The target is a bacterial HEAT repeat domain-containing protein.

Target sequence: MSSIVPFDVRERLLNQAKRYISDPGLVIAEKDQAIPLLLRALKLGELKLRREIVLLLGSFAKEDVYWPLYEIMCDPEEPDELRDQAALHLSVIGPFLDDPQAIIRKLIADLKSPDKDIRVRAILALGWEGNMGAVLSLIECLYDPDGEIQEVAVCALCNLKDSRVIGLLVDRMQRCSLDQKRAILFNLWRFRDKQKEVAEIYRKELECGEPSLRLDILILLGQLDNHTNHEGLYRSFLKDPNSKIRALALERLGVMKSIGLEQVLPFLDDPAMEVKRTAISIVQNYKKQ

Starting minibinder sequence: MKKIRKRLFFRTFDPDDEDFQEYKDLLEKIVEAMEENWEVSKERKDAFWELLEEMEDLEDDDD

Predicted complex (target, then binder):
């Protein structure tokens, strides 16, 4: 019975919801009357209207709003956009509930859901500024095998604006498995507002870290936005035992125009074909000038 | 490069969608109403201002 609404009642609910959308100040003034009405209308409207109702509901910091939005976030039959908006507004509401720790604990449990869509949205819901309770759990999401989960976890960690995150990640690398260390290193470049710190971490790893990760870290160093000049580092790798590392270092010095023709010529005689091909390409570019 | 952070909150909402401006207009009206309402905490007002700022950043990136 609760899922079936007579036509005239449906139209009155939708019209009243549209009244609140036209004048959101009524929502704030009439919140005790508006919330139950908007929750009923939320189940009846088309996507456009339902998005607007979720936004209006997000203006209330009440459990009566929170749990219906949580149900939308978790429902695979709901449109992706609406599930995302529900998760967003959970992040807006959560800090202001009477017991935000219960909410945080439940969302942290959802980070382990077998359903990737729930994991993504739990990350969205936890990613509000100053949420200290989620920091360590979001760091553990970097170990998720899914690259999208890793990416959204970094975005959420950035949105927390916790200055300790990079330091916590570095500390974790000292006491974790190689696979976990790799997961952290492979995601550090995504912290775009921390590029100097990340570049220094990568440089230290290239110098003192796991030899098996050296090529990957060198590739990741190239992912950083601009500006850090790694010429000396690349030169140090021109004699690396790994031919792929020599080839990559040579290529980058060539692109940067930081290696002269006479310095490239010996690499035409490198035993590895990929190094020879890189050297040939650089020499040919000089001849075209 | 701020695109990753902006895409966290509106990652499936297309700024070229014909409904984008109407949604932004509603958010602006809500923020304005909150500024006039004494019972809404500063922290909640700030959270909604942050949402509006994210939508404006999405518009700018498309331009």
């Amino acid at each position: 019975m609760s899922s079936i609404v007579p036509f005239d009642v449906r139209e009155r609910l939708l019209n009243q919801a549209k009244r609140y959308i036209s004048d959101p100040g009524l929502v704030i003034a009439e919140k005790d009357q508006a919330i139950p009405l908007l929750l009923r209308a939320l189940k009846l409207g088309e996507l456009k209207l339902r998005r607007e109702i979720v936004l209006l509901l997000g203006s209330f910091a009440k459990e009566d709003v929170y749990w219906p939005l949580y149900e939308i976030m978790c429902d695979p039959e709901e449109p992706d956009e609406l599930r995302d908006q529900a998760a967003l507004h959970l992040s807006v509401i959560g800090p202001f509930l009477d017991d935000p720790q219960a909410i945080i604990r439940k969302l942290i449990a959802d980070l382990k859901s077998p359903d990737k869509d729930i994991r993504v949205r739990a990350i969205l819901a936890l990613g509000w500024e100053g949420n200290m309770g989620a920091v360590l759990s979001l760091i553990e999401c970097l170990y998720d095998p899914d690259g999208e989960i890793q990416e959204v976890a970094v975005c959420a960690l950035c949105n927390l604006k916790d200055s300790r995150v990079i330091g916590l990640l570095v500390d974790r690398m000292q006491r974790c498995s190689l696979d976990q260390k790799r997961a952290i290193l492979f995601n550090l470049w995504r912290f775009r507002d921390k590029q100097k710190e990340v570049a220094e971490i990568y440089r230290k790893e290239l110098e003192c870290g796991e030899p098996s990760l050296r090529l990957d870290i060198l590739i990741l160093l190239g992912q950083l936005d601009n500006h850090t000049n790694h010429e000396g580092l690349y030169r140090s790798f021109l004699k690396d035992p790994n031919s792929k590392i020599r080839a990559l270092a040579l290529e980058r010095l060539g692109v940067m125009k930081s290696i002269g023709l006479e310095q490239v010529l010996p690499f035409l005689d490198d035993p590895a074909m990929e190094v020879k091909r890189t050297a040939i390409s650089i020499v040919q570019n000089y001849k075209k000038q | 490069m701020k695109k990753i952070r902006k895409r966290l909150f509106f990652r499936t909402f297309d700024p070229d969608d014909e409904d984008f401006q109407e949604y932004k207009d509603l958010l602006e009206k809500i923020v304005e109403a909150m500024e006039e309402n004494w019972e809404v905490s500063k922290e909640r007002k700030d959270a909604f201002w942050e949402l509006l700022e994210e939508m404006e950043d999405l518009e700018d990136d498309d331009d």

All structures and binding changes described here were predicted by computer, and none was measured in an experiment.

## Variant 1

The binder mutations R5->L and F9->K both lay in helix 1. R5 had been near the target's K161, another positive charge, and F9 had rested against the target's L88.

Computed binding was about unchanged, so the starting design remained the current lead. L5 met the target's C155, while K9 only grazed its L88. Relief from charge repulsion may have offset the loss of a hydrophobic contact.

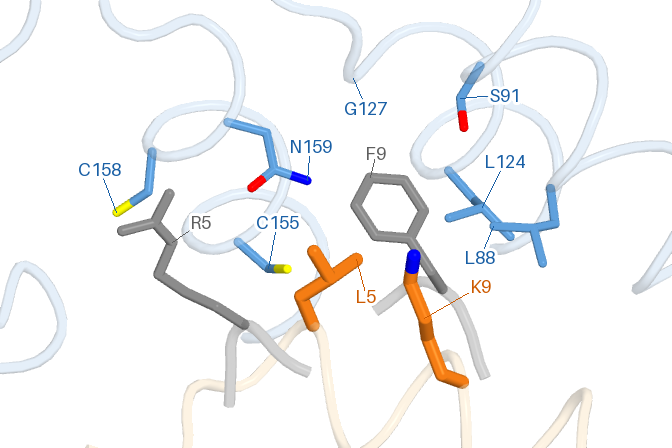
R5->L and F9->K near target L88, C155 and N159, with old side chains gray, new ones orange and target residues blue. These views use one predicted model apiece and draw its polar contacts as dashes; the text follows the consensus of the predictions, so the two can differ.

## Variant 2

I4->L changed a helix 1 residue that had touched the target's C155. Y23->R, in helix 2, replaced a ring that lay against target R51 and L55 and hydrogen-bonded to Q85.

This variant was predicted to bind worse and was dropped. L4 contacted target L124 instead. R23 lost the L55 contact and the hydrogen bond, and put a positive charge beside target R51. Repulsion there is plausible, though neither mutation was tested alone.

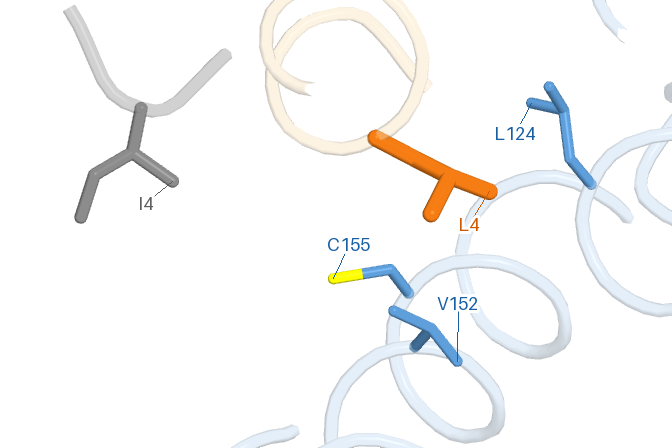
I4->L near target L124, V152 and C155, with the old binder laid onto the new pose.

## Variant 3

I4->V and F9->H altered the helix 1 contacts with target C155 and L88, while M34->S shortened a helix 2 residue that had reached target S59.

Computed binding went down sharply, and the current lead stood. The variant could not be placed reliably on the target, leaving no contacts to interpret. Each mutation reduced hydrophobic bulk, and together they may have removed too much.

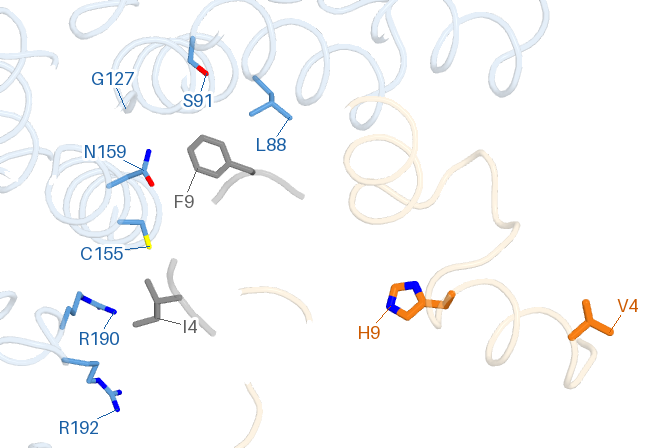
I4->V and F9->H near target L88 and C155, with the variant laid onto the earlier design's pose.

## Variant 4

I4->V returned with L8->F, also in helix 1, and L27->E in helix 2. The original residues had touched the target's C155, L124 and L55, respectively.

The predicted effect was negative, and the mutations were discarded. V4 scarcely reached target C155, while F8 and E27 kept their partners. A carboxylate against a leucine may have been costly, as may the shorter reach of valine.

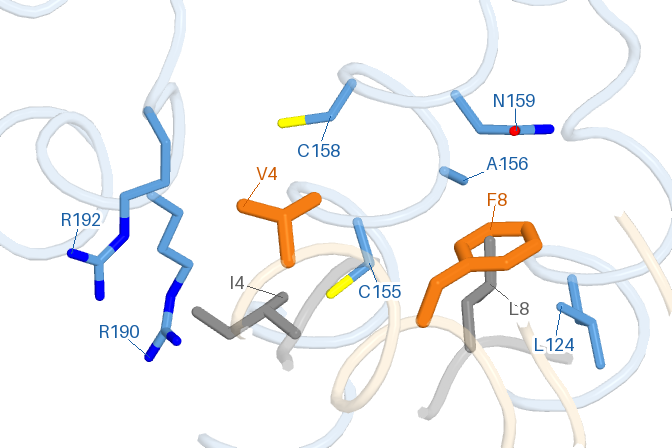
L8->F and I4->V near target L124 and C155.

## Variant 5

R5->H replaced the helix 1 arginine near target K161. M55->L changed a binder residue in helix 3 that had no stable contact with the target.

The variant was predicted to bind better and became the current lead. H5 brushed target C155, and the binder's L55 still had no steady partner. Mostly neutral histidine probably eased the repulsion, as leucine may have in variant 1, but an indirect effect of M55->L cannot be excluded.

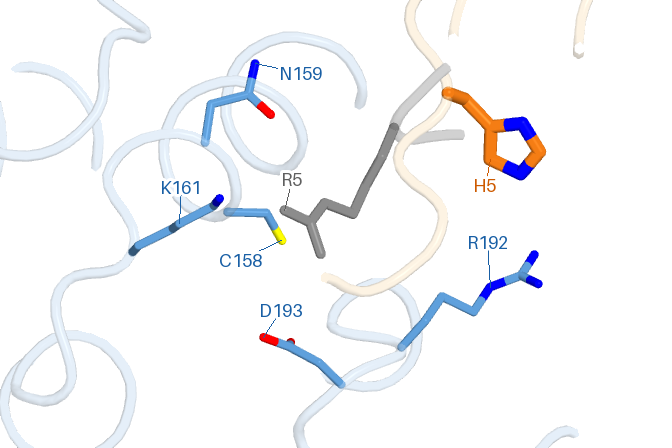
R5->H near target N159, K161 and R192.

## Variant 6

F10->N removed a helix 1 ring that had contacted target Q85 and L88. It was paired with Y23->R, at the tyrosine touching target R51, L55 and Q85.

Computed binding fell steeply, so neither was kept. The binder shifted, N10 found no lasting partner, and R23 again sat beside the positive target R51. Losing both aromatic contacts while adding repulsion probably explains the decline.

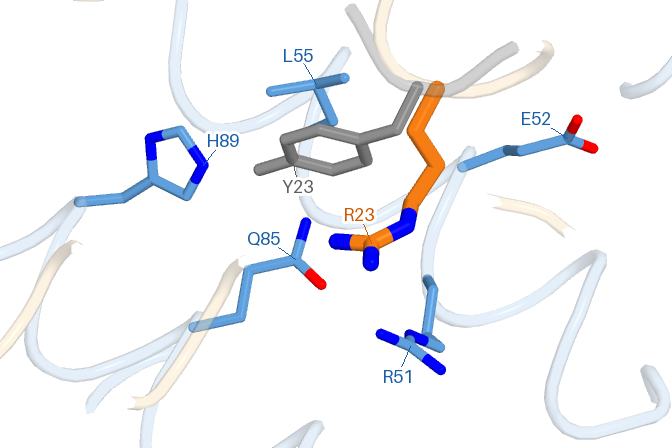
Y23->R near target R51, L55 and Q85.

## Variant 7

K2->S changed a loop residue with no steady target contact. In helix 1, K6->I replaced a lysine that grazed target N159, and F9->A removed a ring lying against target A87, L88 and L124.

The predicted effect was positive, and this became the current lead. The binder settled into a different pose. S2 made a backbone hydrogen bond to target N159, and I6 lightly touched target L88. A9 fitted against target D84, Q85 and L88, keeping its backbone hydrogen bond to Q85. The binder's M1 and H5 gained contacts with target L88 and L124, respectively. A smaller residue 9 may have let the helix reseat, although the credit cannot be divided.

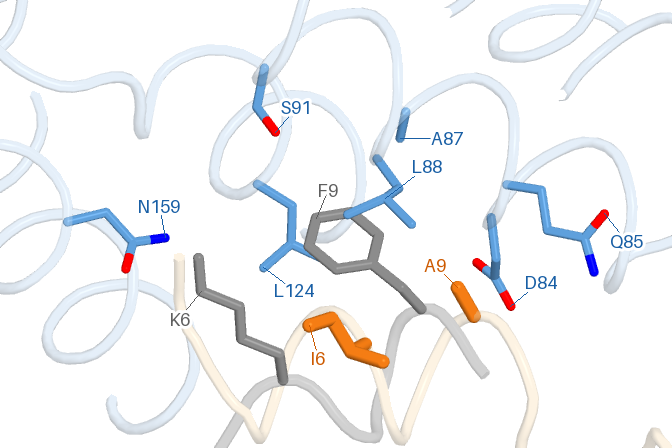
F9->A and K6->I near target D84, Q85 and L88.

## Variant 8

H5->F replaced a histidine that now touched target L88 and L124 and hydrogen-bonded to the L88 backbone. In helix 2, Y23->R and M34->L altered the contacts with target R51 and L55, and with S59, respectively.

This combination was predicted to bind far more weakly and was set aside. No trustworthy placement emerged. Phenylalanine cannot make histidine's side-chain hydrogen bond, but Y23->R had already accompanied two declines and may have contributed again.

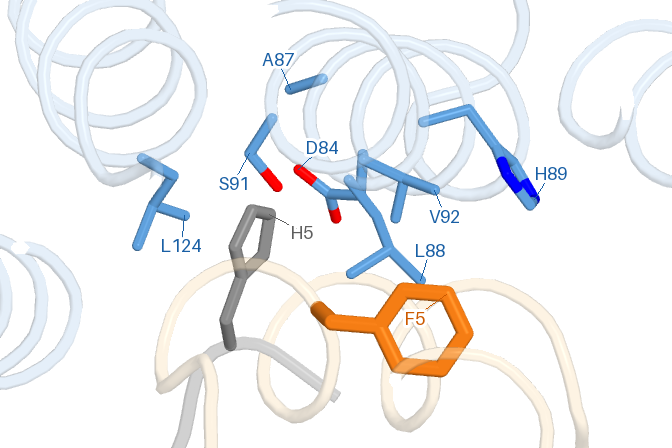
H5->F near target L88 and L124, with the variant laid onto the earlier design's pose.

## Variant 9

S41->P changed a loop residue that just reached target F96. In helix 3, E43->G and R44->L replaced residues that both contacted F96. R44 had also touched target A61 and hydrogen-bonded to the target's S59 backbone.

Computed binding went up, and all three mutations entered the current lead. P41 and L44 both lay against target F96, with L44 also touching S59, while G43 made little contact. Nonpolar side chains probably suited this aromatic patch better than charged ones, despite the lost hydrogen bond.

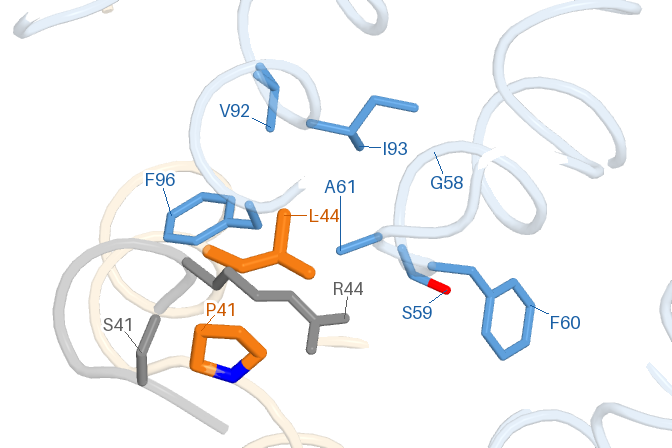
R44->L and S41->P near target S59 and F96.

## Variant 10

Y23->T shortened the helix 2 residue against target R51 and L55. E39->Q changed a loop residue without a stable partner, and A47->D replaced a helix 3 alanine touching target V92.

The predicted effect was strongly negative, and the current lead was retained. T23 and D47 hardly reached those partners, and Q39 remained unengaged. Threonine was probably too small to replace the ring, and aspartate is poorly suited to a valine surface.

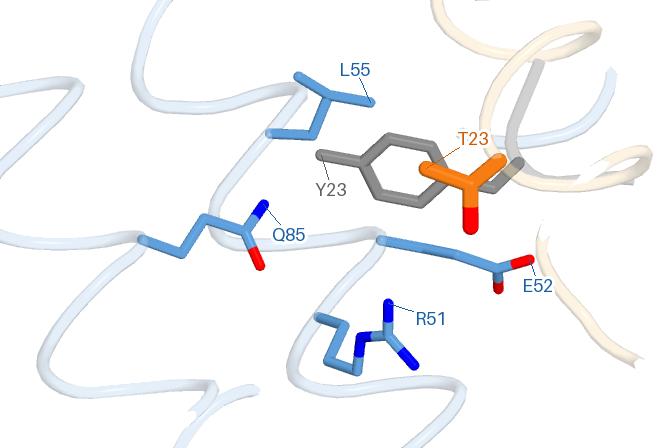
Y23->T near target R51 and L55.

## Variant 11

L8->Y enlarged a helix 1 residue that now only skimmed target D84 and L124. E22->D shortened a helix 2 residue that formed a salt bridge with target K48.

Computed binding hardly moved, so the current lead stayed. Y8 contacted target D84, V120, L124 and E148, hydrogen-bonding to E148, and D22 kept the salt bridge. However, binder I6 and L44 lost their packing against target L88 and F96. Gains and losses may have cancelled.

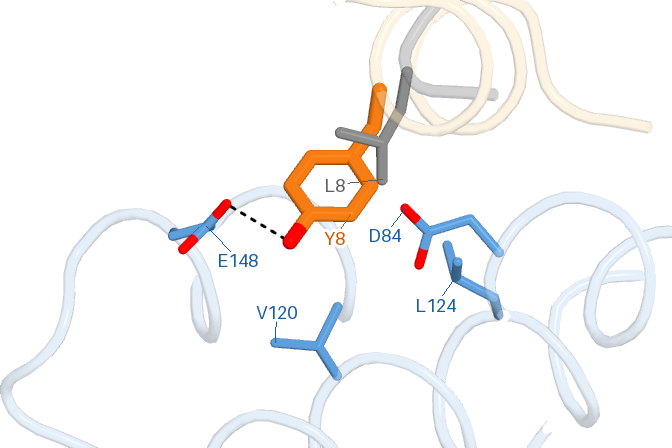
L8->Y near target D84, V120, L124 and E148.

## Variant 12

There was a mutation in each helix: F10->W, I30->L and L44->A. F10 had touched target Q85, I30 had sat against target P24, L55 and L56, and L44 had met target S59 and F96.

The variant was predicted to bind much worse and was not kept. The pose moved, and W10 had no steady contact. L30 retained its partners and added target S59, while A44 kept only target F96. Binder M1 and I6 lost their packing against target L88, suggesting that helix 1 was unseated, perhaps by the bulkier tryptophan.

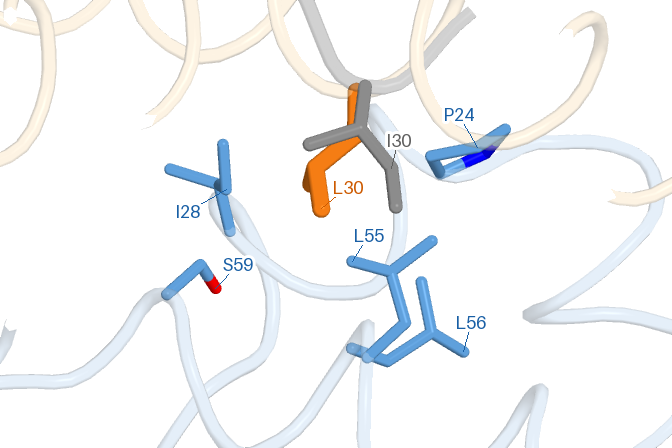
I30->L near target P24, L55, L56 and S59.

## Variant 13

In helix 2, Y23->F removed the hydroxyl from the ring against target R51 and L55, and A33->L enlarged a residue grazing target G25 and I28. E50->D, in helix 3, changed a residue with no steady contact.

Predicted binding was essentially level, and the current lead held. F23 kept its partners and added target E52 and Q85, L33 touched target P24, G25 and I28, and D50 stayed unengaged. The hydroxyl at position 23 appeared dispensable in this setting.

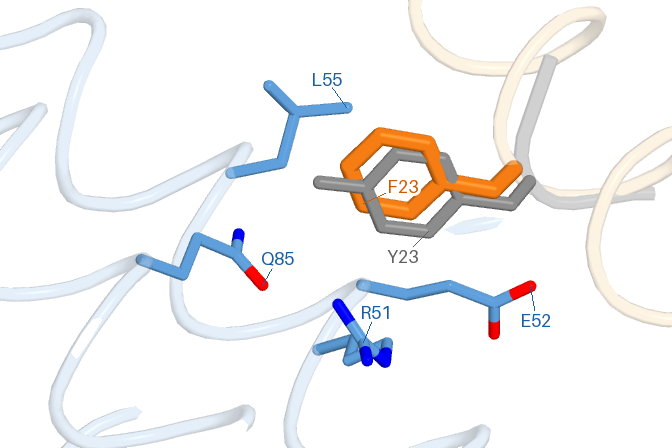
Y23->F near target R51, E52, L55 and Q85.

## Variant 14

A33->L, near target G25 and I28, came with D46->Q and L51->M in helix 3. D46 had no stable partner, and the binder's L51 had lightly touched target L55 and L88.

There was no clear change in computed binding, and nothing was carried forward. L33 contacted target P24 and G25, M51 reached target L88 and H89, and Q46 had no lasting contact. The contacts do not explain why the extra packing brought no gain.

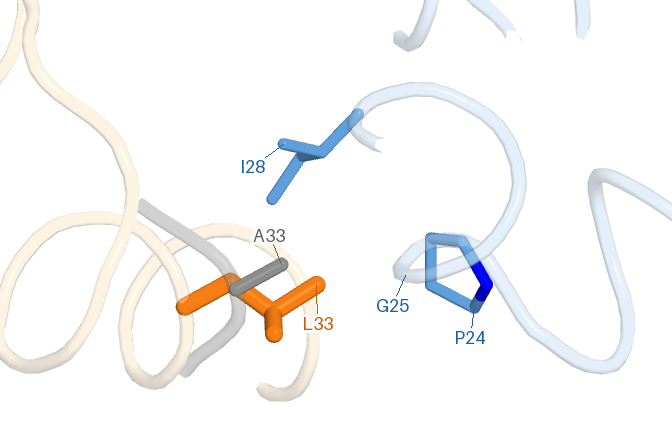
A33->L near target P24, G25 and I28.

## Variant 15

E22->K reversed the helix 2 charge paired with target K48. Next to it, Y23->W enlarged the ring against target R51 and L55.

Computed binding went down substantially, leaving the current lead in place. W23 kept its partners and hydrogen-bonded to the target's R51 backbone, but K22 now faced the like charge of target K48. Since aspartate had been tolerated at position 22, charge reversal is the likelier cause, though tryptophan's bulk may have contributed.

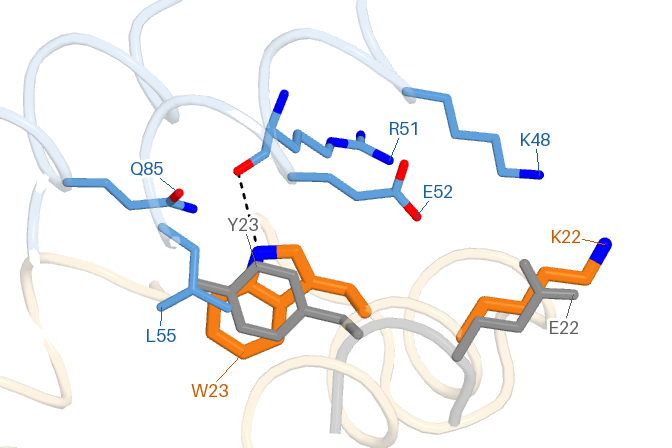
Y23->W and E22->K near target K48, R51 and L55.

## Variant 16

A9->K and F10->K changed helix 1, where A9 had contacted target D84, Q85 and L88, and F10 had touched Q85. L51->Q replaced the helix 3 leucine grazing target L55 and L88.

The predicted effect was large and negative, so the variant was dropped. The binder shifted and neither lysine held a contact, although Q51 met target L88. Lysine at position 9 had been tolerated in variant 1, so the loss of F10, or a tighter fit in the later pose, may have mattered.

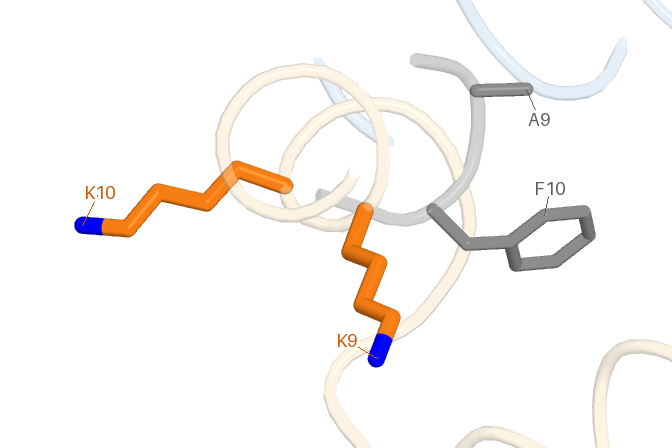
A9->K and F10->K, with the old binder laid onto the new pose and no target residue close enough to be drawn.

## What the predictions favor

Variant 9 was the best design overall, carrying K2->S, R5->H, K6->I, F9->A, S41->P, E43->G, R44->L and M55->L. It had a confidently modelled interface and was predicted to bind far more tightly than the starting design.

Final sequence: MSKIHIRLAFRTFDPDDEDFQEYKDLLEKIVEAMEENWEVPKGLKDAFWELLEELEDLEDDDD

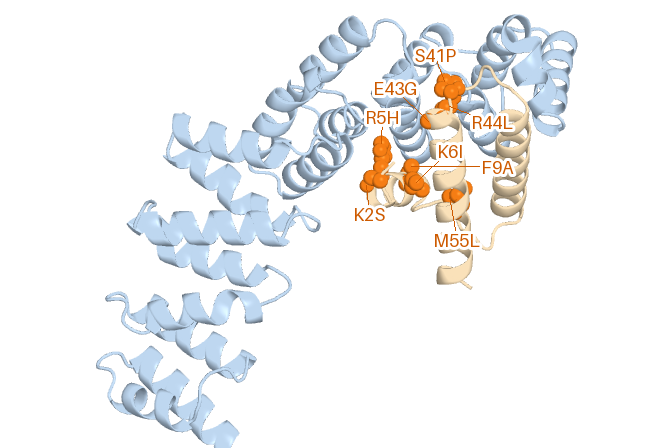
The whole final complex, with the target pale blue, the binder pale orange and side chains that differ from the start as orange spheres.

Because mutations always came in groups, preferences at single positions remain inferences. In helix 1, the predictions favored covering target L88 and its neighbors with histidine at binder position 5, isoleucine at 6, a small residue at 9 and phenylalanine at 10. Binder I4 lay against target C155.

In helix 2, they favored an acid at position 22 for target K48, and tyrosine or phenylalanine at 23 against target R51 and L55. Hydrophobic binder residues L26, L27 and I30 also covered target L55, and M34 reached target S59. Around helix 3, nonpolar P41 and L44 suited target F96, A47 suited target V92, and F48 lay against target L55, G58 and S59.

The predictions argued against positive charges beside target K48, R51 and possibly K161, against acids facing target L55 or V92, and against replacing binder F10. Extra bulk at binder positions 8, 33 and 51 added contacts without a predicted gain.